# Variants of a helical minibinder against the ketoreductase domain of 6-methylsalicylic acid synthase

The target was the ketoreductase domain of 6-methylsalicylic acid synthase, a polyketide synthase from Aspergillus terreus. The site was a largely nonpolar surface formed mainly by helices, with several acidic and polar side chains. The 70-residue binder faced it with its second and third helices.

Target sequence: STYLITGGLGALGLEVAQFLVEKGARRLILVSRRALPPRREWADILADASSSLAPALETIQALEAQGATVHTLAVDISSPDAAPQLAVAIDSLSLPPVRGVVHAAGVLDSQLVLSATSDSVERVLAPKITGALVLGTVFPPKALDFFMLFSSCGQLLGFPGQASYASGNAFLDAFATSRRHQGDNAVAVQWTSWR

Starting binder sequence: SPLKALYDQLIAEGGDEIYAYVQTFIRRVKELIDDLNAKGEVSEEDAEEFFRKVREYSVELVDLFDENQQ

Here is the predicted structure of the unmutated complex.
């Protein structure tokens, strides 16, 4: 089976990738907005102590050393057009069926601290909801052995600021609950930084 | 339902389906947040009502999405 992780080059996505390989996963698709540079450039990038790509490249190399095959797809999962793009990209890889999906994109990207204005509400909610619906379109009910959707709680001051994050959490909970009623092993998880 | 009516309007205006789902939910939540901001202070009762409505909207949106995928 193949396993897909959105936000796969982010800190949470990389942790999930490591966990899945430890549990026996051998084929991973890491979906991210960014395309990775060609492999011939990786040594130079890793030699640069300031590179923001180093954690992702190091993790991918470590997973490959453990016998995993790691594919990356540059797709913005929060774009409304992402569903056909993702479906075509997955098909082009000619892999065994995707049986597990982890939605980790956008979990740690909030810079909105204090305000629940109309603009900040959309910035918080649109990527979260769009990503879940894109994945729901690409992977219909009963296609997956598991479907895990992460959200962030956000550390917002006051009720108006917290309302945007709580609304995203409520949506993901409803989405996962509906998938469970349709027979999927689906769960929505609120991610917090433990350390 | 009012949520389906807004979704249908967005589709009629040429919107993509996923865009229409997302905007339908966001516009409802924005209305609720704007109402709370207008009050200045949010009581525990106001917060409970907000979460109840958001949960209700969430279920309605997911049901609409699931129906349209059939």
């Amino acid at each position: 089976s193949t396993y897909l992780i959105t936000g796969g080059l982010g800190a949470l996505g990389l942790e999930v990738a490591q966990f899945l390989v430890e549990k026996g996963a051998r084929r991973l698709i890491l979906v991210s907005r960014r395309a990775l540079p060609p492999r011939r450039e990786w040594a130079d990038i890793l030699a640069d102590a300031s590179s923001s790509l180093a954690p992702a490249l190091e993790t991918i190399q470590a997973l490959e050393a453990q016998g995993a095959t790691v594919h990356t797809l540059a797709v913005d999962i929060s774009s409304p057009d992402a569903a056909p793009q993702l479906a075509v990209a997955i098909d082009s890889l000619s892999l065994p069926p995707v049986r597990g999906v982890v939605h980790a994109a956008g979990v740690l990207d909030s810079q909105l601290v204090l305000s629940a204005t109309s603009d900040s509400v959309e910035r918080v909610l649109a990527p979260k909801i769009t990503g879940a619906l894109v994945l729901g379109t690409v992977f219909p009910p009963k296609a997956l052995d598991f479907f895990m959707l992460f959200s962030s709680c956000g550390q917002l001051l006051g009720f108006p600021g917290q309302a945007s994050y709580a609304s995203g959490n409520a949506f993901l909970d409803a989405f996962a609950t509906s998938r469970r009623h349709q027979g999927d092993n689906a769960v929505a998880v609120q991610w917090t930084s433990w350390r | 339902s009012p949520l389906k009516a807004l979704y249908d309007q967005l589709i009629a205006e040429g919107g993509d389906e996923i865009y229409a789902y997302v905007q339908t939910f966001i516009r409802r939540v924005k209305e609720l947040i704007d109402d709370l901001n207008a009050k200045g202070e949010v009581s525990e009762e106001d917060a409970e009502e907000f979460f109840r409505k958001v949960r209700e909207y969430s279920v309605e949106l997911v049901d609409l999405f699931d129906e349209n995928q059939q």

All structures, and all gains, losses and ties described here, were computed rather than measured. Each mutant was built on and compared with the incumbent, the best design up to that point.

## 1. Y19E/N37E

Predicted binding was far weaker with Y19E/N37E. In the binder's second helix, Tyr19 had rested on target Pro80, while Asn37 had grazed target Pro160. The mutant could not be placed reliably, so its contacts offered no explanation, and neither glutamate could be singled out.

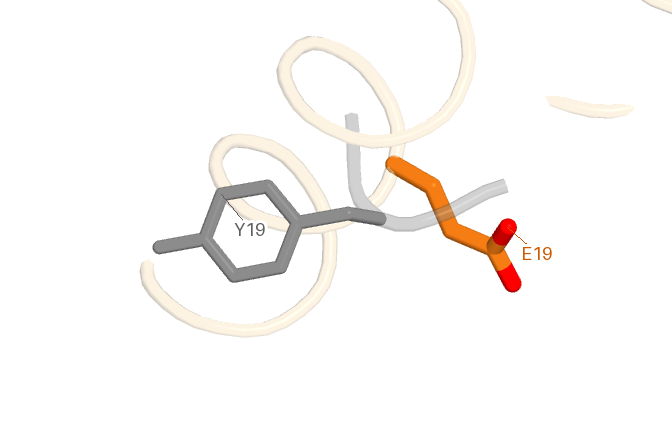
Y19E is shown with the old binder laid onto the new pose and no target residue near enough to draw; close-ups show old side chains in gray, new ones in orange and target residues in blue. In every panel, a dashed line is a polar contact in that particular model; the discussion ignores those that don't recur across predictions.

## 2. V62Y/D66Y

V62Y/D66Y underperformed severely in silico. Binder Val62 had lain against target Phe171, Ala174 and Phe175, and binder Asp66 had hydrogen-bonded to target Ser178 and Gln182. No dependable complex emerged, perhaps because two bulky rings a helical turn apart overcrowded this patch.

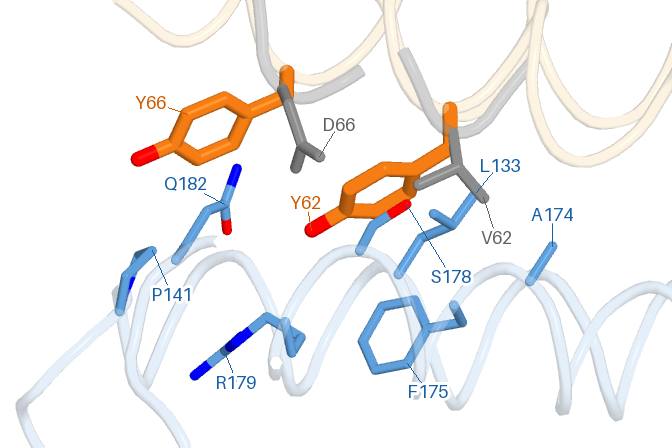
V62Y/D66Y is shown with target residues including Ala174, Phe175, Ser178 and Gln182.

## 3. D16E/S58I

With D16E/S58I, predicted affinity fell sharply, and the binding mode became uncertain. Binder Asp16 had sat near the like charge of target Asp81, and glutamate kept that charge. Binder Ser58 had hydrogen-bonded to the backbone of target Phe171. Replacing its small hydroxyl side chain with a branched hydrocarbon was a plausible cause, though it was not tested alone.

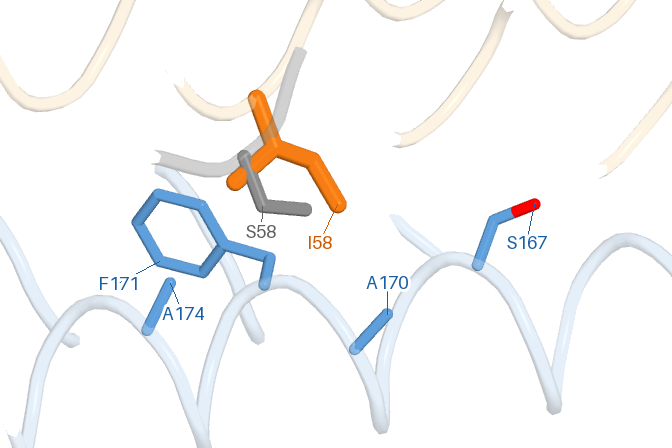
S58I is shown beside target Ser167, Ala170, Phe171 and Ala174.

## 4. D16Y

D16Y reduced predicted binding. This binder loop residue no longer set a negative charge near target Asp81 and instead leaned on target Thr137, while binder Leu3 and Leu6 reached target Val88. However, binder Ile18 lost target Thr130 and Val134, and binder Tyr21 lost target Leu133. The ring apparently gained peripheral contacts at the expense of more valuable packing.

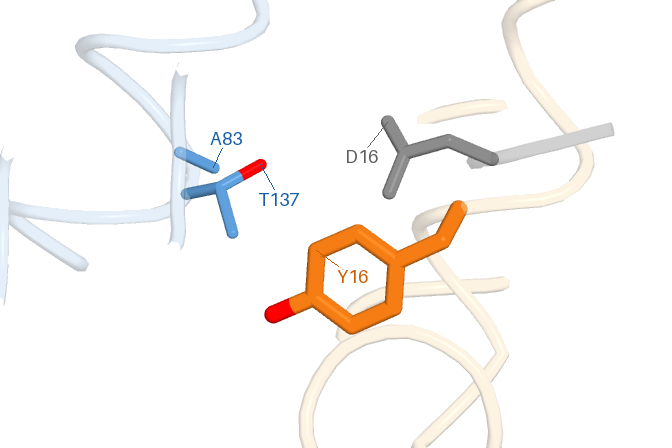
D16Y is shown near target Ala83 and Thr137, with the old binder laid onto the new pose.

## 5. I26D/D34N

Predicted binding was weaker for I26D/D34N. Binder Ile26 had covered target Glu122, Leu125 and Ala126, whereas aspartate brought a like charge close to that glutamate. The hydrogen bond from binder Gln23 to target Glu122 also disappeared. Binder position 34 gave up only a marginal contact with target Ser118, so repulsion and lost packing at position 26 seemed the likelier cause.

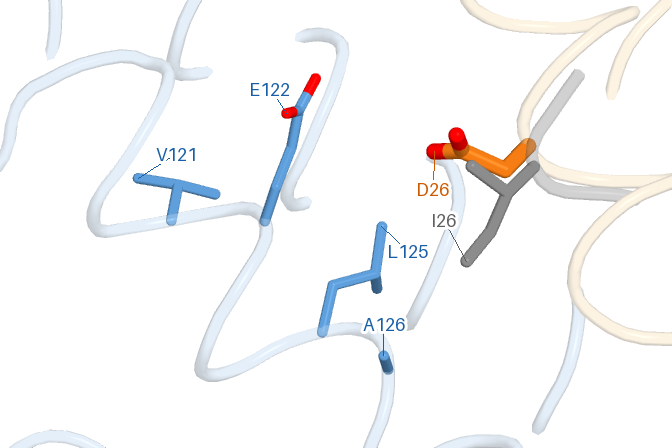
I26D is shown with target Val121, Glu122, Leu125 and Ala126.

## 6. F50E/F65L

F50E/F65L greatly reduced predicted binding and left no trustworthy pose. Binder Phe50 had contacted target Phe159 and Ala163, and binder Phe65 had lain over target Leu133 and Gly136. A carboxylate on a nonpolar patch is costly to desolvate, and leucine covers less surface than phenylalanine, so either mutation could have contributed.

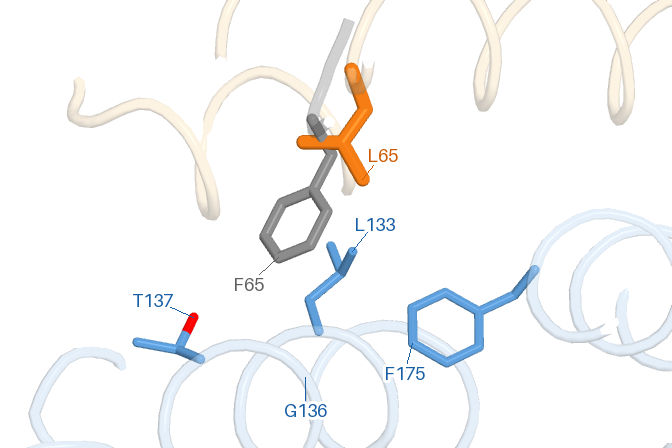
F65L is shown against target Leu133, Gly136, Thr137 and Phe175.

## 7. I26V

I26V improved predicted binding and replaced the starting design as the incumbent. Valine, one carbon smaller, kept the contacts with target Glu122 and Leu125 but no longer reached Ala126. A compact nonpolar residue may have fitted more easily against this target helix, although no new contact explained the gain.

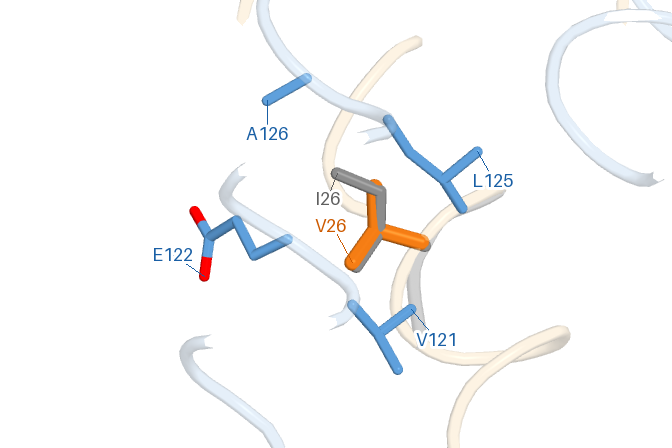
I26V is shown facing target Val121, Glu122, Leu125 and Ala126.

## 8. Y19E/D35E

Predicted binding was essentially unchanged by Y19E/D35E, which was not retained. Binder Glu19 still met target Pro80, though near the like charge of target Glu122, and binder position 35 made no lasting contact in either form. Gains and losses elsewhere may have offset each other. Y19E was thus tolerated here, suggesting that it did not alone account for mutant 1.

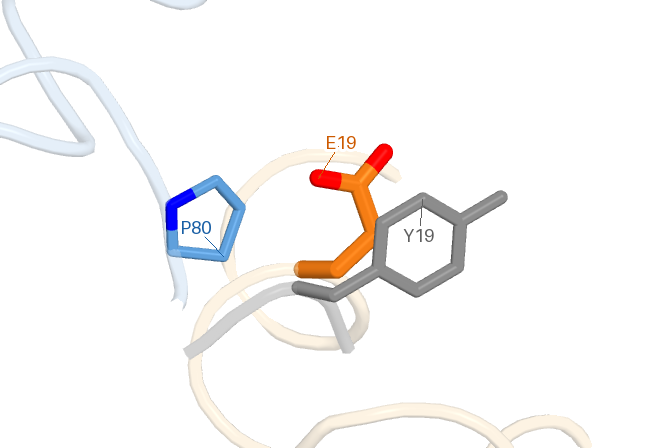
Y19E is shown next to target Pro80.

## 9. K30H/V54Q

Predicted affinity fell steeply with K30H/V54Q. Binder Lys30 had lain along target Ser118 and Val121 and formed a salt bridge with target Glu122, while binder Val54 had abutted target Ser167. Loss of the ion pair or crowding by the longer, polar glutamine could have been responsible, but the modelled complex was too uncertain to tell.

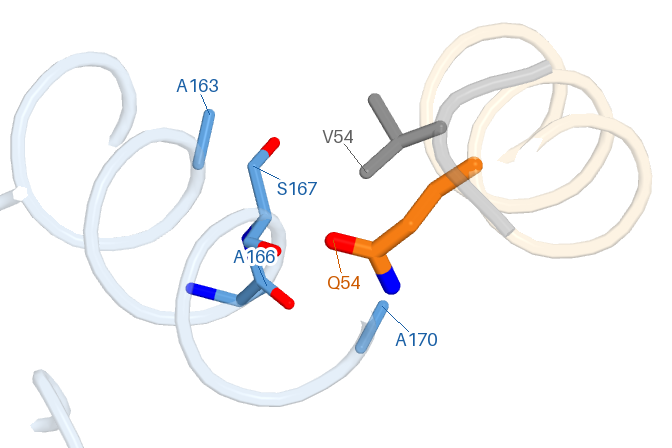
V54Q is shown among target Ala163, Ala166, Ser167 and Ala170.

## 10. K30N

K30N underperformed the incumbent in silico. Asparagine preserved the contacts with target Ser118 and Val121 but could not form the salt bridge to Glu122, and binder Ile33 parted from target Val121. A long, positive side chain therefore appeared better suited to this acidic edge.

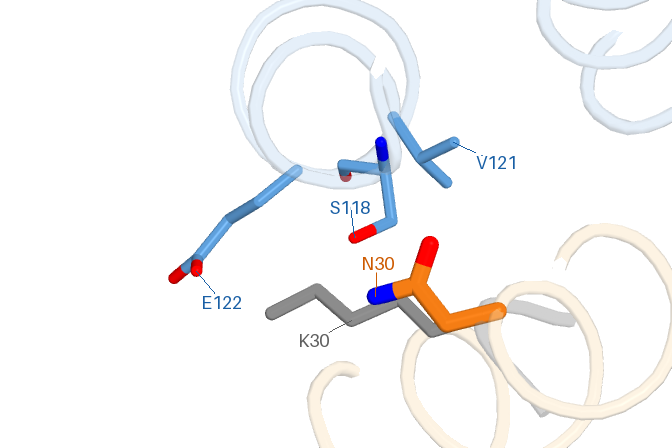
K30N is shown with target Ser118, Val121 and Glu122.

## 11. D16N/A47M

Predicted binding was stronger with D16N/A47M, and both mutations were carried forward. In the incumbent, Asp16 had only brushed target Pro80. Asparagine settled against that proline and hydrogen-bonded to its backbone and to target Asp81, as an amide can donate hydrogen bonds that a carboxylate cannot. Binder Met47 made full contact with target Phe159, which alanine had scarcely reached. Either mutation, or both, could have supplied the gain.

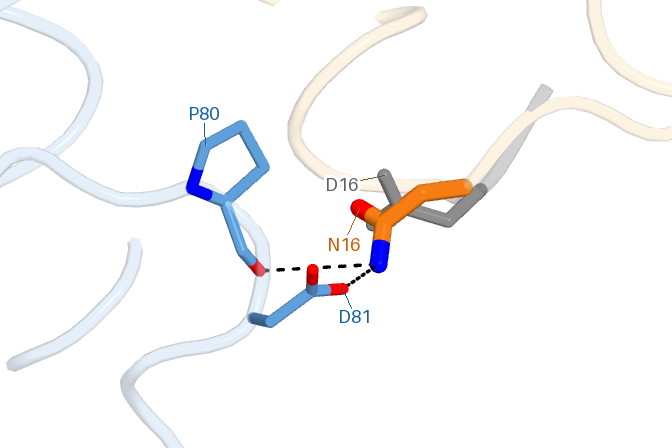
D16N is shown beside target Pro80 and Asp81.

## 12. F65Q

F65Q made predicted binding much weaker. The binder's ring had covered target Leu133 and Gly136, whereas glutamine only skimmed target Leu133 and Phe175. Binder Asn16 also lost its hold on target Pro80. This single mutation pointed to a need for a large nonpolar group at position 65, in keeping with mutant 6.

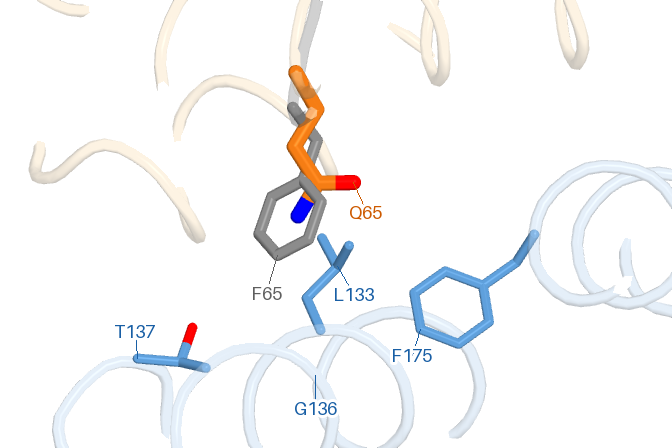
F65Q is shown with target Leu133, Gly136, Thr137 and Phe175.

## 13. L36V

L36V left predicted affinity about level, so the incumbent kept its leucine. Both side chains touched target Phe159, suggesting some latitude in size. Contacts gained elsewhere, including a restored salt bridge between binder Lys30 and target Glu122, brought no clear advantage.

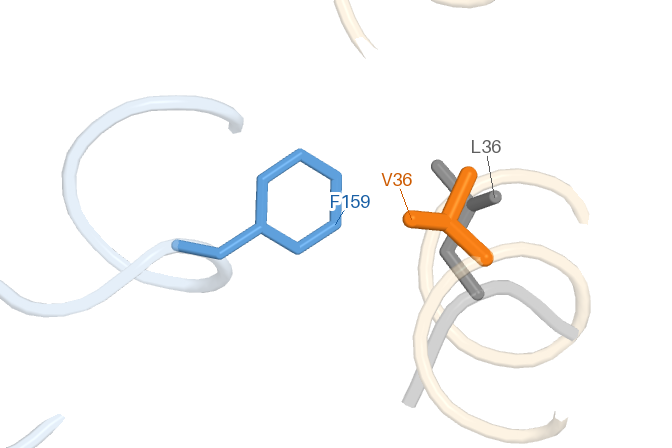
L36V is shown against target Phe159.

## 14. V26I/M47K

V26I/M47K performed on a par with the incumbent in silico and was not adopted. Binder Ile26 regained target Ala126, and binder Lys47 kept contact with target Phe159, presumably through its aliphatic stem. Since valine had been preferred in mutant 7, either the lysine compensated or that preference depended on the rest of the sequence.

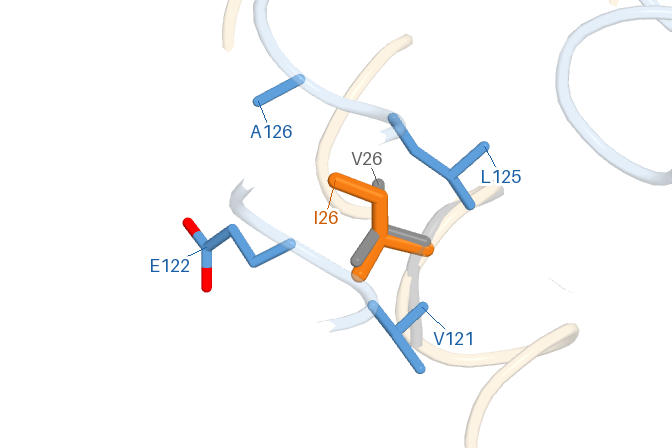
V26I is shown near target Val121, Glu122, Leu125 and Ala126.

## 15. V29K/I33M

Predicted binding was drastically reduced by V29K/I33M, and no credible arrangement of the complex remained. Binder Val29 had fitted against target Leu125 and Ser167, and binder Ile33 against target Val121 and Ala163. Burying a long, charged lysine between the target helices was probably costly, although methionine may have shared the blame.

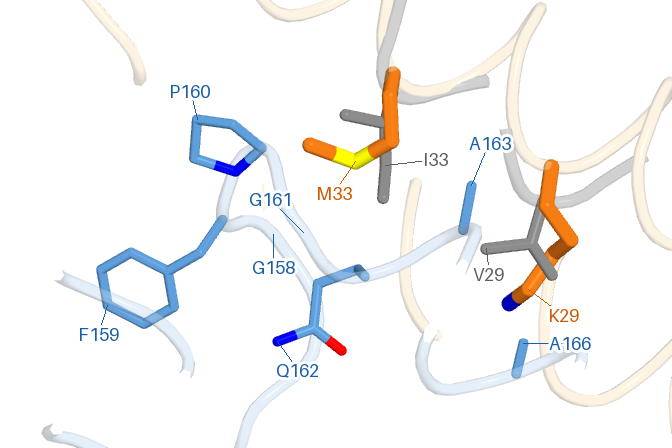
V29K/I33M is shown with target residues including Phe159, Pro160, Ala163 and Ala166, with the old binder laid onto the new pose.

## 16. N37E/L61I

Predicted affinity rose with N37E/L61I, which became the incumbent. Binder Asn37 had by now been contacting target Phe159, and the longer glutamate extended to target Pro160 as well. Binder Ile61 met target Phe171 as leucine had, while new packing joined binder Ser58 to that ring and binder Phe25 to target Ser167. The mutations were not separated, but N37E was evidently acceptable here, leaving the failure of mutant 1 attributable perhaps to its combination or background.

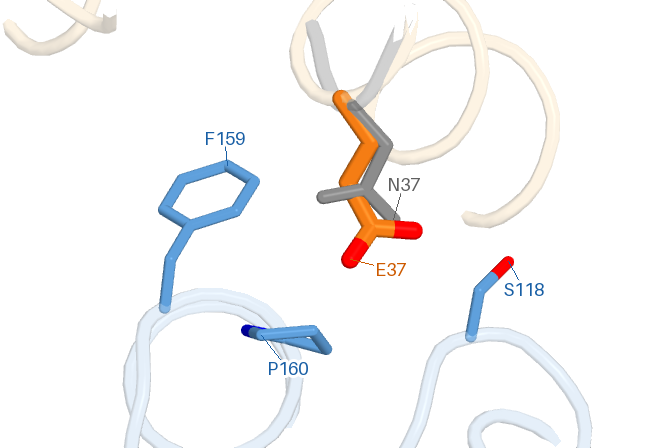
N37E is shown with target Ser118, Phe159 and Pro160.

## The resulting design and the preferences of the site

Mutant 16 was the best design overall. It carried D16N/I26V/N37E/A47M/L61I and far outperformed the starting binder in silico, with a confidently predicted interface.

Final binder sequence: SPLKALYDQLIAEGGNEIYAYVQTFVRRVKELIDDLEAKGEVSEEDMEEFFRKVREYSVEIVDLFDENQQ

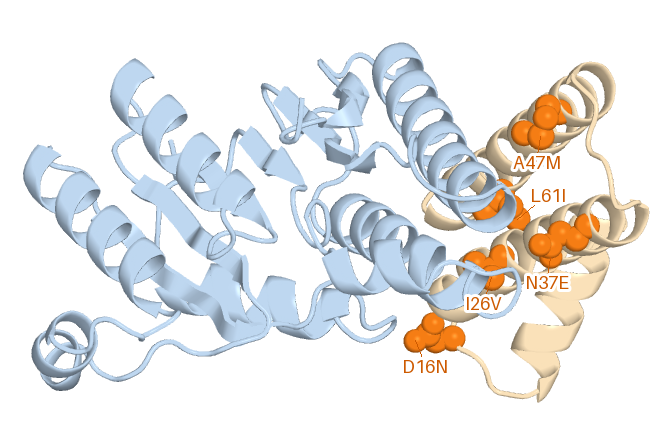
The whole final complex is shown with the target in pale blue, the binder in pale orange and side chains differing from the start as orange spheres.

The predictions favored a continuous nonpolar binder face. On the second helix, Ile18, Val22, Phe25, Val26, Val29 and Ile33 followed the target surface from Val134 to Val121. On the third, Phe50, Phe51, Val54, Ile61 and Val62 covered the target from Ala163 to Phe175. The clearest individual preference was for a large hydrophobic residue at binder position 65, with phenylalanine over target Leu133 and Gly136. Binder position 26 suited a compact aliphatic residue, while positions 36, 37 and 47 accepted more than one side chain able to reach target Phe159.

Among the binder's polar residues, the models favored lysine at 30, although its salt bridge was absent from the final complex. With less direct support, they also favored a neutral hydrogen-bond donor at 16, a small serine at 58 and an acceptor at 66. They argued against a bulky ring at 16 and glutamine at 65. On the evidence of paired mutations only, they also discouraged charge at 26, 29 or 50 and larger side chains at 54, 58, 62 or 66.